# Shaping a minibinder against L-rhamnose mutarotase

The target is L-rhamnose mutarotase from Alteromonadales, an enzyme that interconverts the α and β forms of L-rhamnose. The binding site consists mainly of a helix and its flanking loops.

Target sequence: MLKTHCLTLELNDDDELIALYEQYHQPGSVWPEVLVSIAGSGIEHMQIYRLGTLLVMVLQVNETFSFEAKALNDKNNPKVQEWERLMERFQKVASQDGETSKWQVMKPIFDLQNH

Starting binder, 78 residues: QKSEIEKFEEAIEKIDTDEDAFEYVFDFMKKQGSSFFETLFNGGYTAEELADFFKNNPDELKTAAKNFLKLLKKKASQ

Structure prediction before any mutation:
């Protein structure tokens, strides 16, 4: 059974930068090292949606996944770190206190199957 | 005769020194429909491009193969 997480992130409000961000996420444009990291972390599905400057990422993960393990492996992967620095050009700057993760995990507030 | 899982396990250890072992592991994971390979294909890369990538990055394939082996052994114990 896959578990679902939703995360959010704000982009800089610049139409040219937003378009370039979307280009980086087209098939064939995401670096293989980044995809290998995702695929090896227990993430079965990942989609990113945009409304204006707001991004929402929907993850579906298997039982081998944890946010802590993913963060640690990414921190130790120079190509993933290079990709993350590239992505920072498009993202609304967080304080240095938030530098470990820019994606914020959203709180689930309703699940029909609980009712 | 050795099982498919035993053949896969033996080939993993030879990925970086034996082209036949490399191709066996790569093709086995592709044929079995591993979620690892599904993610990479959905990312827009062809099997040929991924094979070239892993020839230059054999440790990445070895790690993925070891993780897949654990999943196969878990299924076999059910």
């Amino acid at each position: 059974m896959l578990k679902t997480h939703c995360l959010t992130l704000e982009l800089n409000d610049d139409d040219e930068l937003i378009a370039l961000y979307e280009q980086y996420h087209q098939p064939g444009s995401v670096w293989p090292e980044v995809l290998v990291s995702i695929a090896g972390s227990g993430i079965e599905h990942m989609q990113i949606y945009r409304l204006g400057t707001l991004l929402v990422m929907v993850l579906q993960v298997n039982e081998t996944f944890s946010f802590e393990a993913k963060a640690l492996n990414d921190k130790n992967n120079p190509k993933v770190q290079e990709w993350e620095r590239l992505m920072e050009r498009f993202q609304k700057v967080a304080s240095q206190d938030g530098e470990t993760s820019k994606w914020q995990v959203m709180k689930p507030i309703f699940d029909l199957q609980n009712h | 005769q050795k099982s498919e899982i035993e053949k896969f396990e033996e080939a993993i250890e030879k990925i970086d020194t034996d082209e036949d072992a490399f191709e066996y592991v790569f093709d086995f994971m592709k044929k079995q429909g591993s979620s690892f390979f599904e993610t990479l294909f959905n990312g827009g890369y062809t099997a040929e491009e991924l094979a070239d990538f892993f020839k230059n990055n054999p440790d990445e394939l070895k790690t993925a193969a070891k993780n897949f082996l654990k999943l196969l052994k878990k299924k076999a114990s059910q």

All structures and binding effects here are model predictions, and experiments might show something different.

The target helix presents nonpolar Pro32, Leu35, Val36 and Ala39, along with Glu33 and Gly40. Gly28 and Val30 lie in the preceding loop, and Glu44 in the following strand. The binder meets this surface with helices 3, 4 and 5 and the loop after helix 3. Each design is made from, and compared with, the best so far, called the baseline.

## The nonpolar patch and its surroundings

Design 1 changes binder leucine 40 to glycine, phenylalanine 53 to tyrosine, glutamate 60 to glutamine and lysine 74 to alanine. In the baseline, the first three all touch target Val36, with Leu40 also against target Leu35 and Phe53 against Pro32 and Glu33. Lys74 forms a salt bridge with target Glu63. The result is a predicted loss, and the binder cannot be placed reliably. Removing the leucine side chain may leave a gap, though any of the mutations could contribute.

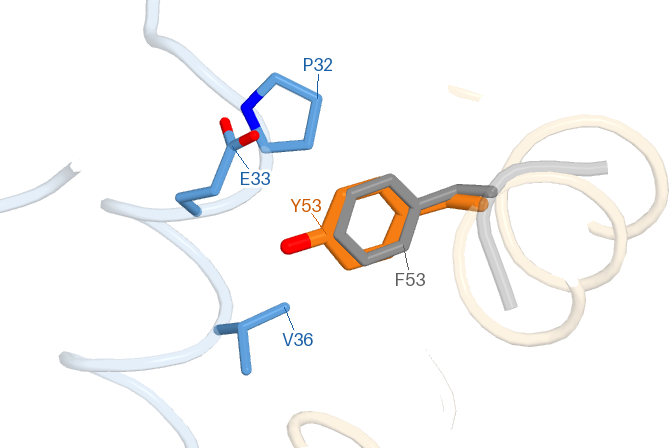
Binder phenylalanine 53 to tyrosine is shown with the old side chain in gray, the new one in orange and target Pro32, Glu33 and Val36 in blue. In every panel, a dashed line is a polar contact in that particular model; some don't hold up in repeat predictions, and the text doesn't count them.

Design 2 combines threonine 39 to valine, phenylalanine 53 to tyrosine, phenylalanine 54 to methionine and lysine 74 to arginine. Binder Thr39 rests on target Ala39, and Phe54, next to Phe53 in helix 4, on target Val36. The calculation disfavors the combination and leaves its position uncertain. Both designs so far add a hydroxyl to ring 53, which could be costly to bury, but neither tests it alone.

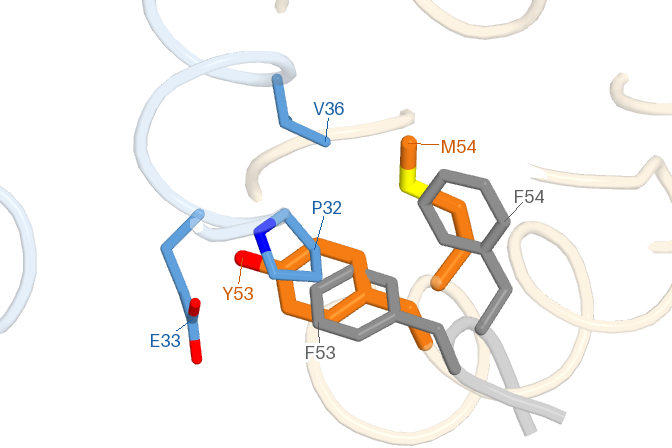
Binder phenylalanine 53 to tyrosine and phenylalanine 54 to methionine appear beside target Pro32, Glu33 and Val36.

Design 3 changes only asparagine 42 to lysine, at a helix 3 position with no persistent target contact. The mutation is expected to hurt, and no dependable binding arrangement emerges. The contacts do not explain why.

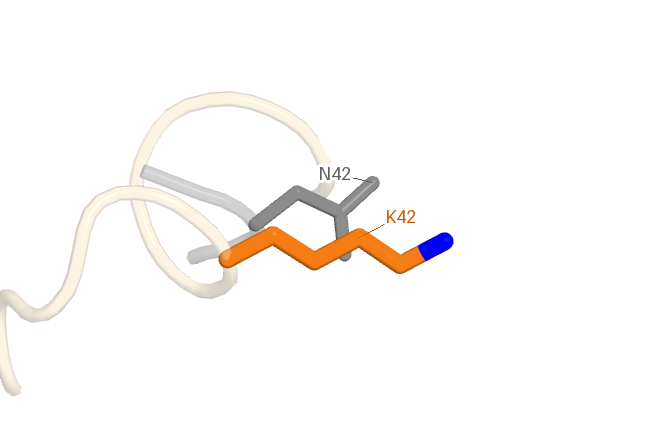
Binder asparagine 42 to lysine is shown, with no target residue near enough to draw.

Design 4 changes phenylalanine 36 to tryptophan and asparagine 67 to methionine. Binder Phe36, in helix 3, covers target Val36, Ala39 and Gly40, while Asn67, in helix 5, grazes that glycine. The predicted loss is large, and the complex is poorly defined. Alanine and glycine let a partner come close to the backbone, so there may be little room for the larger indole ring. The methionine's share is unknown.

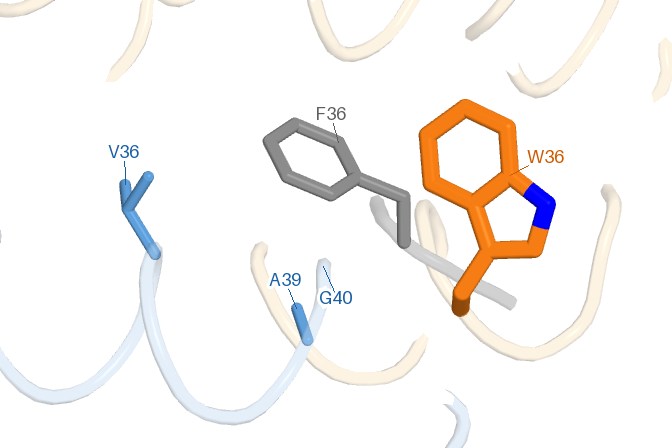
Binder phenylalanine 36 to tryptophan is overlaid on the baseline pose, beside target Val36, Ala39 and Gly40.

## The edge near target Ala39 and Glu44

Design 5 changes serine 35 to asparagine in helix 3, where the serine just reaches target Glu44. Predicted binding is essentially unchanged. The asparagine lies against Glu44 and hydrogen-bonds to its backbone, and binder Asn67 gains a hydrogen bond to the backbone of target Gly40. Such bonds may only repay the cost of separating polar groups from water. The mutation is not kept.

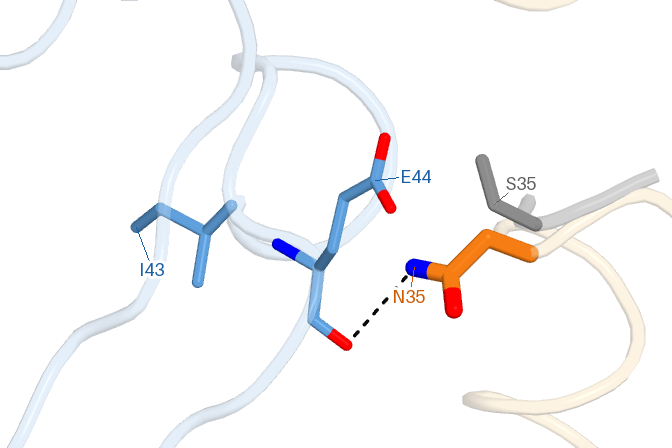
Binder serine 35 to asparagine appears with target Ile43 and Glu44.

Design 6 pairs serine 35 to histidine with phenylalanine 54 to valine, altering the residues that meet target Glu44 and Val36, respectively. It is expected to be a weaker binder, and its placement is unresolved. Valine may be too short to replace the ring, or histidine may fit the edge poorly.

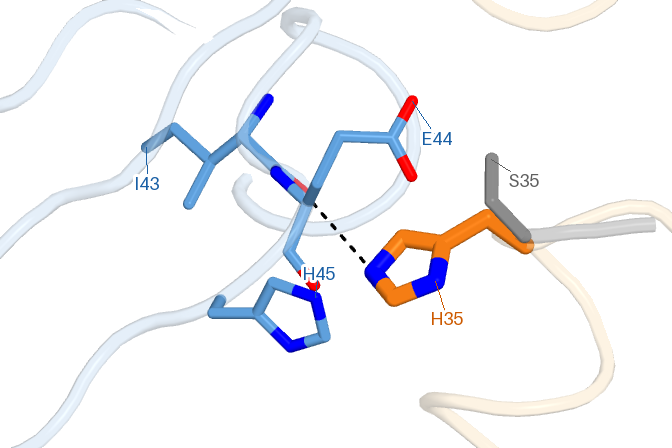
Binder serine 35 to histidine appears with target Ile43, Glu44 and His45.

Design 7 changes glutamate 6 to lysine, serine 35 to leucine, phenylalanine 36 to threonine and lysine 74 to leucine. Binder Glu6, in helix 1, has no lasting target contact. The others supply the light touch on target Glu44, the ring over Val36, Ala39 and Gly40, and the salt bridge to Glu63. The modelled interface improves greatly, and this design becomes the baseline.

Binder Leu35 now sits against target Ala39 and Glu44, Thr36 only brushes target Val36 and Ala39, and neither Lys6 nor Leu74 holds a contact. Binder Thr39 gains target Leu35 and Leu40 gains target Pro32, while Phe53 and Glu60 lose their packing against target Val36. Trading a bulky ring for a neighboring leucine plausibly lets helix 3 settle better along the target, although no single mutation can be credited.

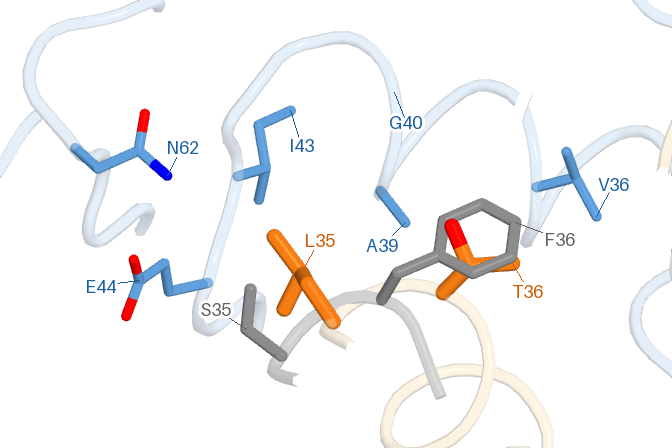
Binder serine 35 to leucine and phenylalanine 36 to threonine face target Val36, Ala39, Gly40, Ile43, Glu44 and Asn62.

## The surface around target Pro32 and Glu33

Design 8 changes leucine 35 to proline, leucine 40 to histidine, tyrosine 45 to phenylalanine and asparagine 67 to arginine. Binder Leu35 and Asn67 lie by target Ala39 and Gly40, and Leu40 covers target Pro32, Leu35 and Val36. The loop residue Tyr45 hydrogen-bonds to the backbone of target Gly28 and Val30 while resting on Gly28, Pro32 and Leu35. The design is strongly disfavored by the calculation, with no trustworthy pose. Several causes are plausible: proline disrupts helices, histidine brings polarity to a nonpolar patch, and phenylalanine lacks the hydrogen-bonding hydroxyl.

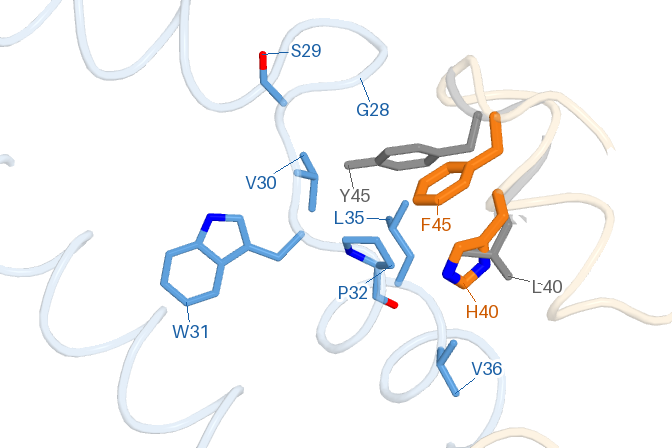
Binder tyrosine 45 to phenylalanine and leucine 40 to histidine are overlaid on the baseline pose, with target Gly28 through Pro32, Leu35 and Val36.

Design 9 changes leucine 40 to isoleucine, over the same nonpolar patch, and glutamate 60 to phenylalanine, where helix 5 skims target Glu33 and Val36. A large predicted loss follows, and the new contacts cannot be established. Isoleucine branches closer to the backbone than leucine and may fit badly despite its equal size. Alternatively, the added ring may crowd the interface.

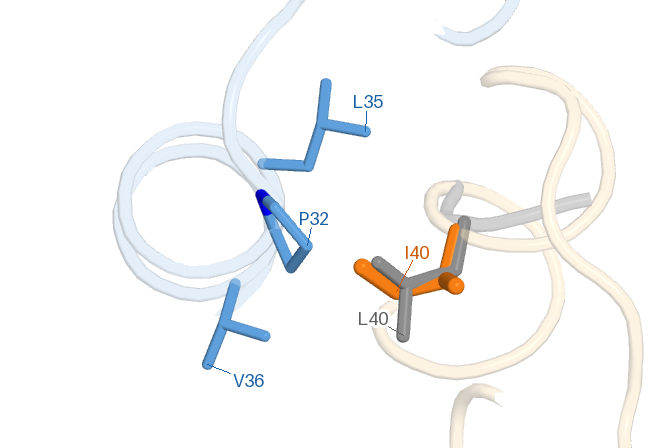
Binder leucine 40 to isoleucine appears with target Pro32, Leu35 and Val36.

Design 10 changes glutamate 60 to leucine alone, replacing that light contact with target Glu33 and Val36. The mutation is expected to help and is carried forward. Binder Leu60 only grazes Glu33, so extra packing is an unlikely explanation. More probably, removing a negative charge relieves repulsion from the target glutamate.

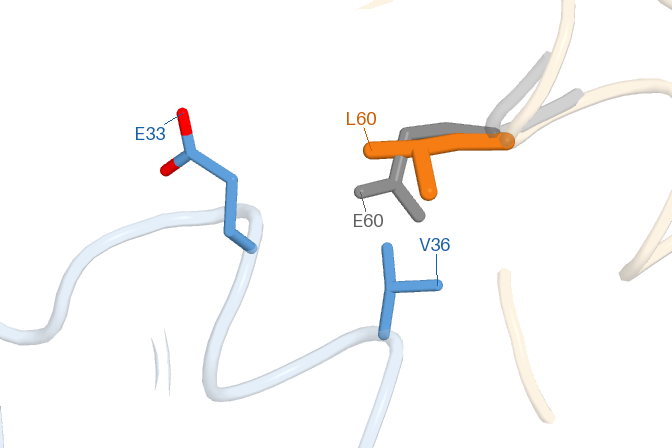
Binder glutamate 60 to leucine appears with target Glu33 and Val36.

Design 11 changes threonine 39 to glutamate, glycine 44 to glutamine, phenylalanine 53 to asparagine and asparagine 67 to threonine. Binder Thr39 lies against target Leu35 and Ala39, and Phe53 against target Pro32 and Glu33. The binder's loop residue Gly44 brushes target Pro27 and Gly28, and Asn67 brushes target Gly40. The modelled interface deteriorates sharply, leaving no clear binding mode. A charge on the nonpolar patch and the loss of the ring over Pro32 are both likely liabilities.

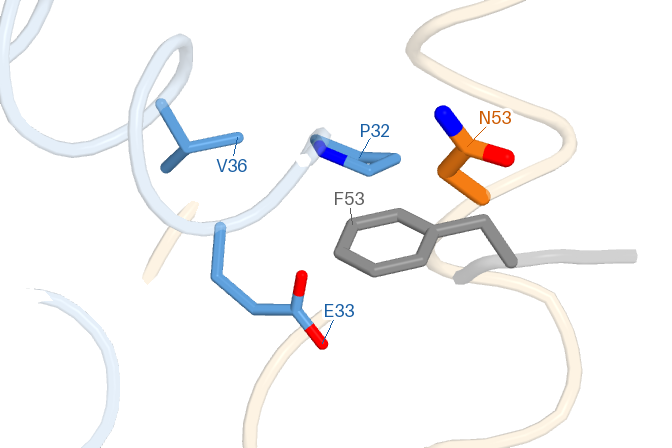
Binder phenylalanine 53 to asparagine is overlaid on the baseline pose, beside target Pro32, Glu33 and Val36.

## Along binder helix 3 and its loop

Design 12 changes leucine 35 to alanine and glycine 43 to proline. In the current baseline, binder Leu35 contacts target Ala39, Gly42 and Glu44, and Gly43 makes a backbone-to-backbone hydrogen bond with target Gly28. This is expected to be a much weaker binder, and its docking is uncertain. Alanine offers less surface, while proline lacks an amide hydrogen and restricts the backbone, so both ends of the helix may lose their hold.

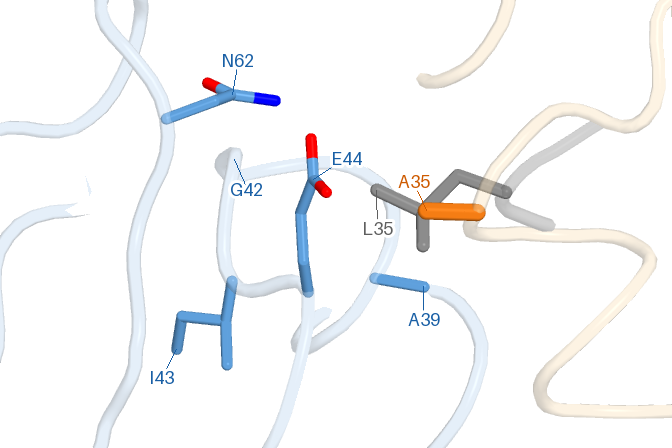
Binder leucine 35 to alanine appears with target Ala39, Gly42, Ile43, Glu44 and Asn62.

Design 13 changes leucine 35 to proline, threonine 39 to serine, leucine 40 to glutamine and phenylalanine 53 to tyrosine. Together, the original residues cover the target face from Pro32 to Glu44. The calculation heavily disfavors the set and finds no reliable complex. The likely problem is that helix 3 loses much of its nonpolar face while acquiring a helix breaker.

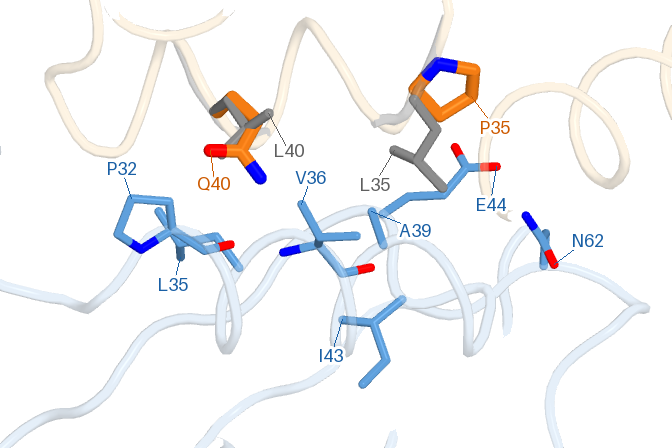
Binder leucine 40 to glutamine and leucine 35 to proline are overlaid on the baseline pose, with target residues including Pro32, Leu35, Val36, Ala39 and Glu44.

Design 14 changes glutamate 38 to arginine in helix 3 and leucine 71 to valine in helix 5. Neither original residue contacts the target consistently. The pair gives a predicted gain, and both mutations enter the baseline. Binder Arg38 forms a salt bridge with target Glu44, while Val71 stays out of regular contact. Reversing the charge near an acidic residue is the likelier cause, though it is not tested separately.

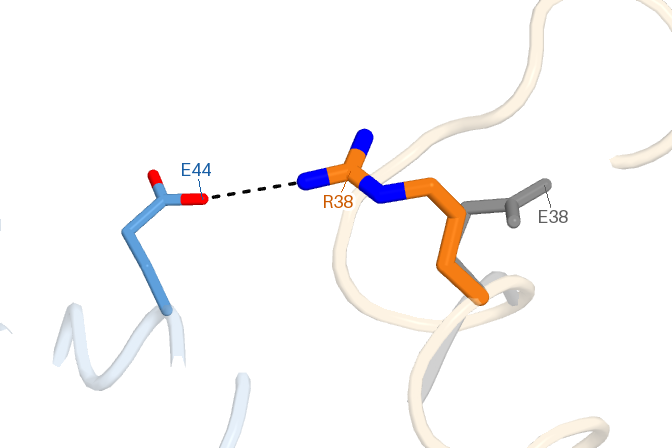
Binder glutamate 38 to arginine appears with target Glu44.

Design 15 changes glycine 43 to serine, at the backbone bond to target Gly28, and phenylalanine 54 to isoleucine, at the contact with target Val36. The modelled interface deteriorates. Ser43 keeps the hydrogen bond, but Ile54 no longer engages the target. Binder Tyr45 exchanges packing on target Leu35 for Val30, while Thr36 and Leu60 settle against target Val36 and Glu33, respectively. These new contacts apparently fail to offset the missing ring or the altered seating of the tyrosine.

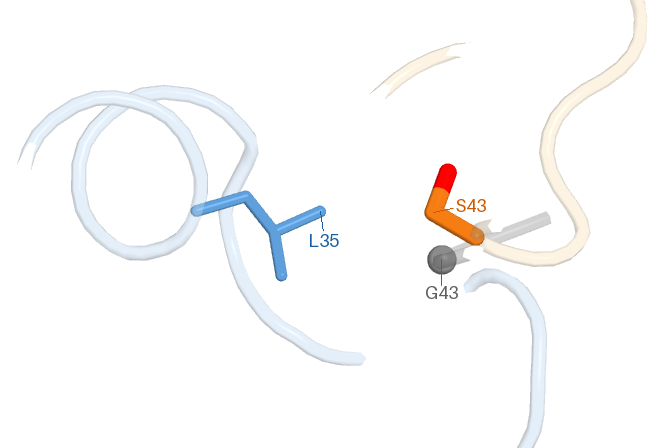
Binder glycine 43 to serine appears with target Leu35.

Design 16 changes arginine 38 to methionine, leucine 40 to valine, tyrosine 45 to proline and phenylalanine 53 to isoleucine. Binder Arg38 pairs with target Glu44, and the other three gather around target Pro32, with Tyr45 also bonding to the target loop. The predicted loss is large, and no pose is convincing. The replacements probably cost the salt bridge, the tyrosine's hydrogen bonds and some packing all at once.

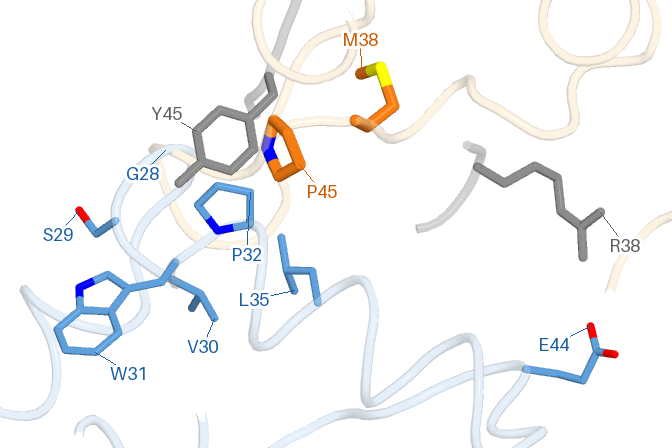
Binder tyrosine 45 to proline and arginine 38 to methionine are overlaid on the baseline pose, with target Gly28 through Pro32, Leu35 and Glu44.

## The interface as a whole

The best overall is design 14: QKSEIKKFEEAIEKIDTDEDAFEYVFDFMKKQGSLTFRTLFNGGYTAEELADFFKNNPDLLKTAAKNFLKVLKLKASQ

It carries the four mutations of design 7, together with glutamate 60 to leucine, glutamate 38 to arginine and leucine 71 to valine. Its interface is modelled with confidence, and it is expected to be a much stronger binder than the starting design.

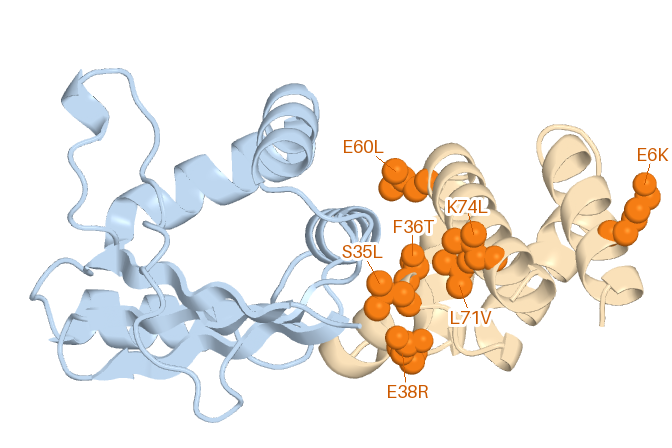
The whole final complex shows the target in pale blue and the binder in pale orange, with side chains that differ from the start as orange spheres.

The predictions favor a closely fitted, mostly nonpolar cover for the target helix. Binder Leu40 lies over target Pro32, Leu35 and Val36, and the compact, uncharged Thr39 meets target Leu35 and Ala39. The binder's Phe53 and Phe54 rings rest on target Pro32 and Val36, respectively. Near target Ala39, the favored combination is leucine at binder position 35 and a small residue, threonine, at 36.

At the margins, the predictions favor complementary polar chemistry. Binder Tyr45 and the Gly43 backbone hydrogen-bond to the target loop, Arg38 pairs with target Glu44, and a neutral leucine at binder position 60 is preferred to glutamate beside target Glu33.

The calculations disfavor designs with proline in helix 3 or its loop, tryptophan at 36, lysine at 42, or replacements for binder Leu40, Tyr45, Phe53 or Phe54. Apart from lysine 42, these warnings come from combined mutations, so they apply less certainly to any one residue.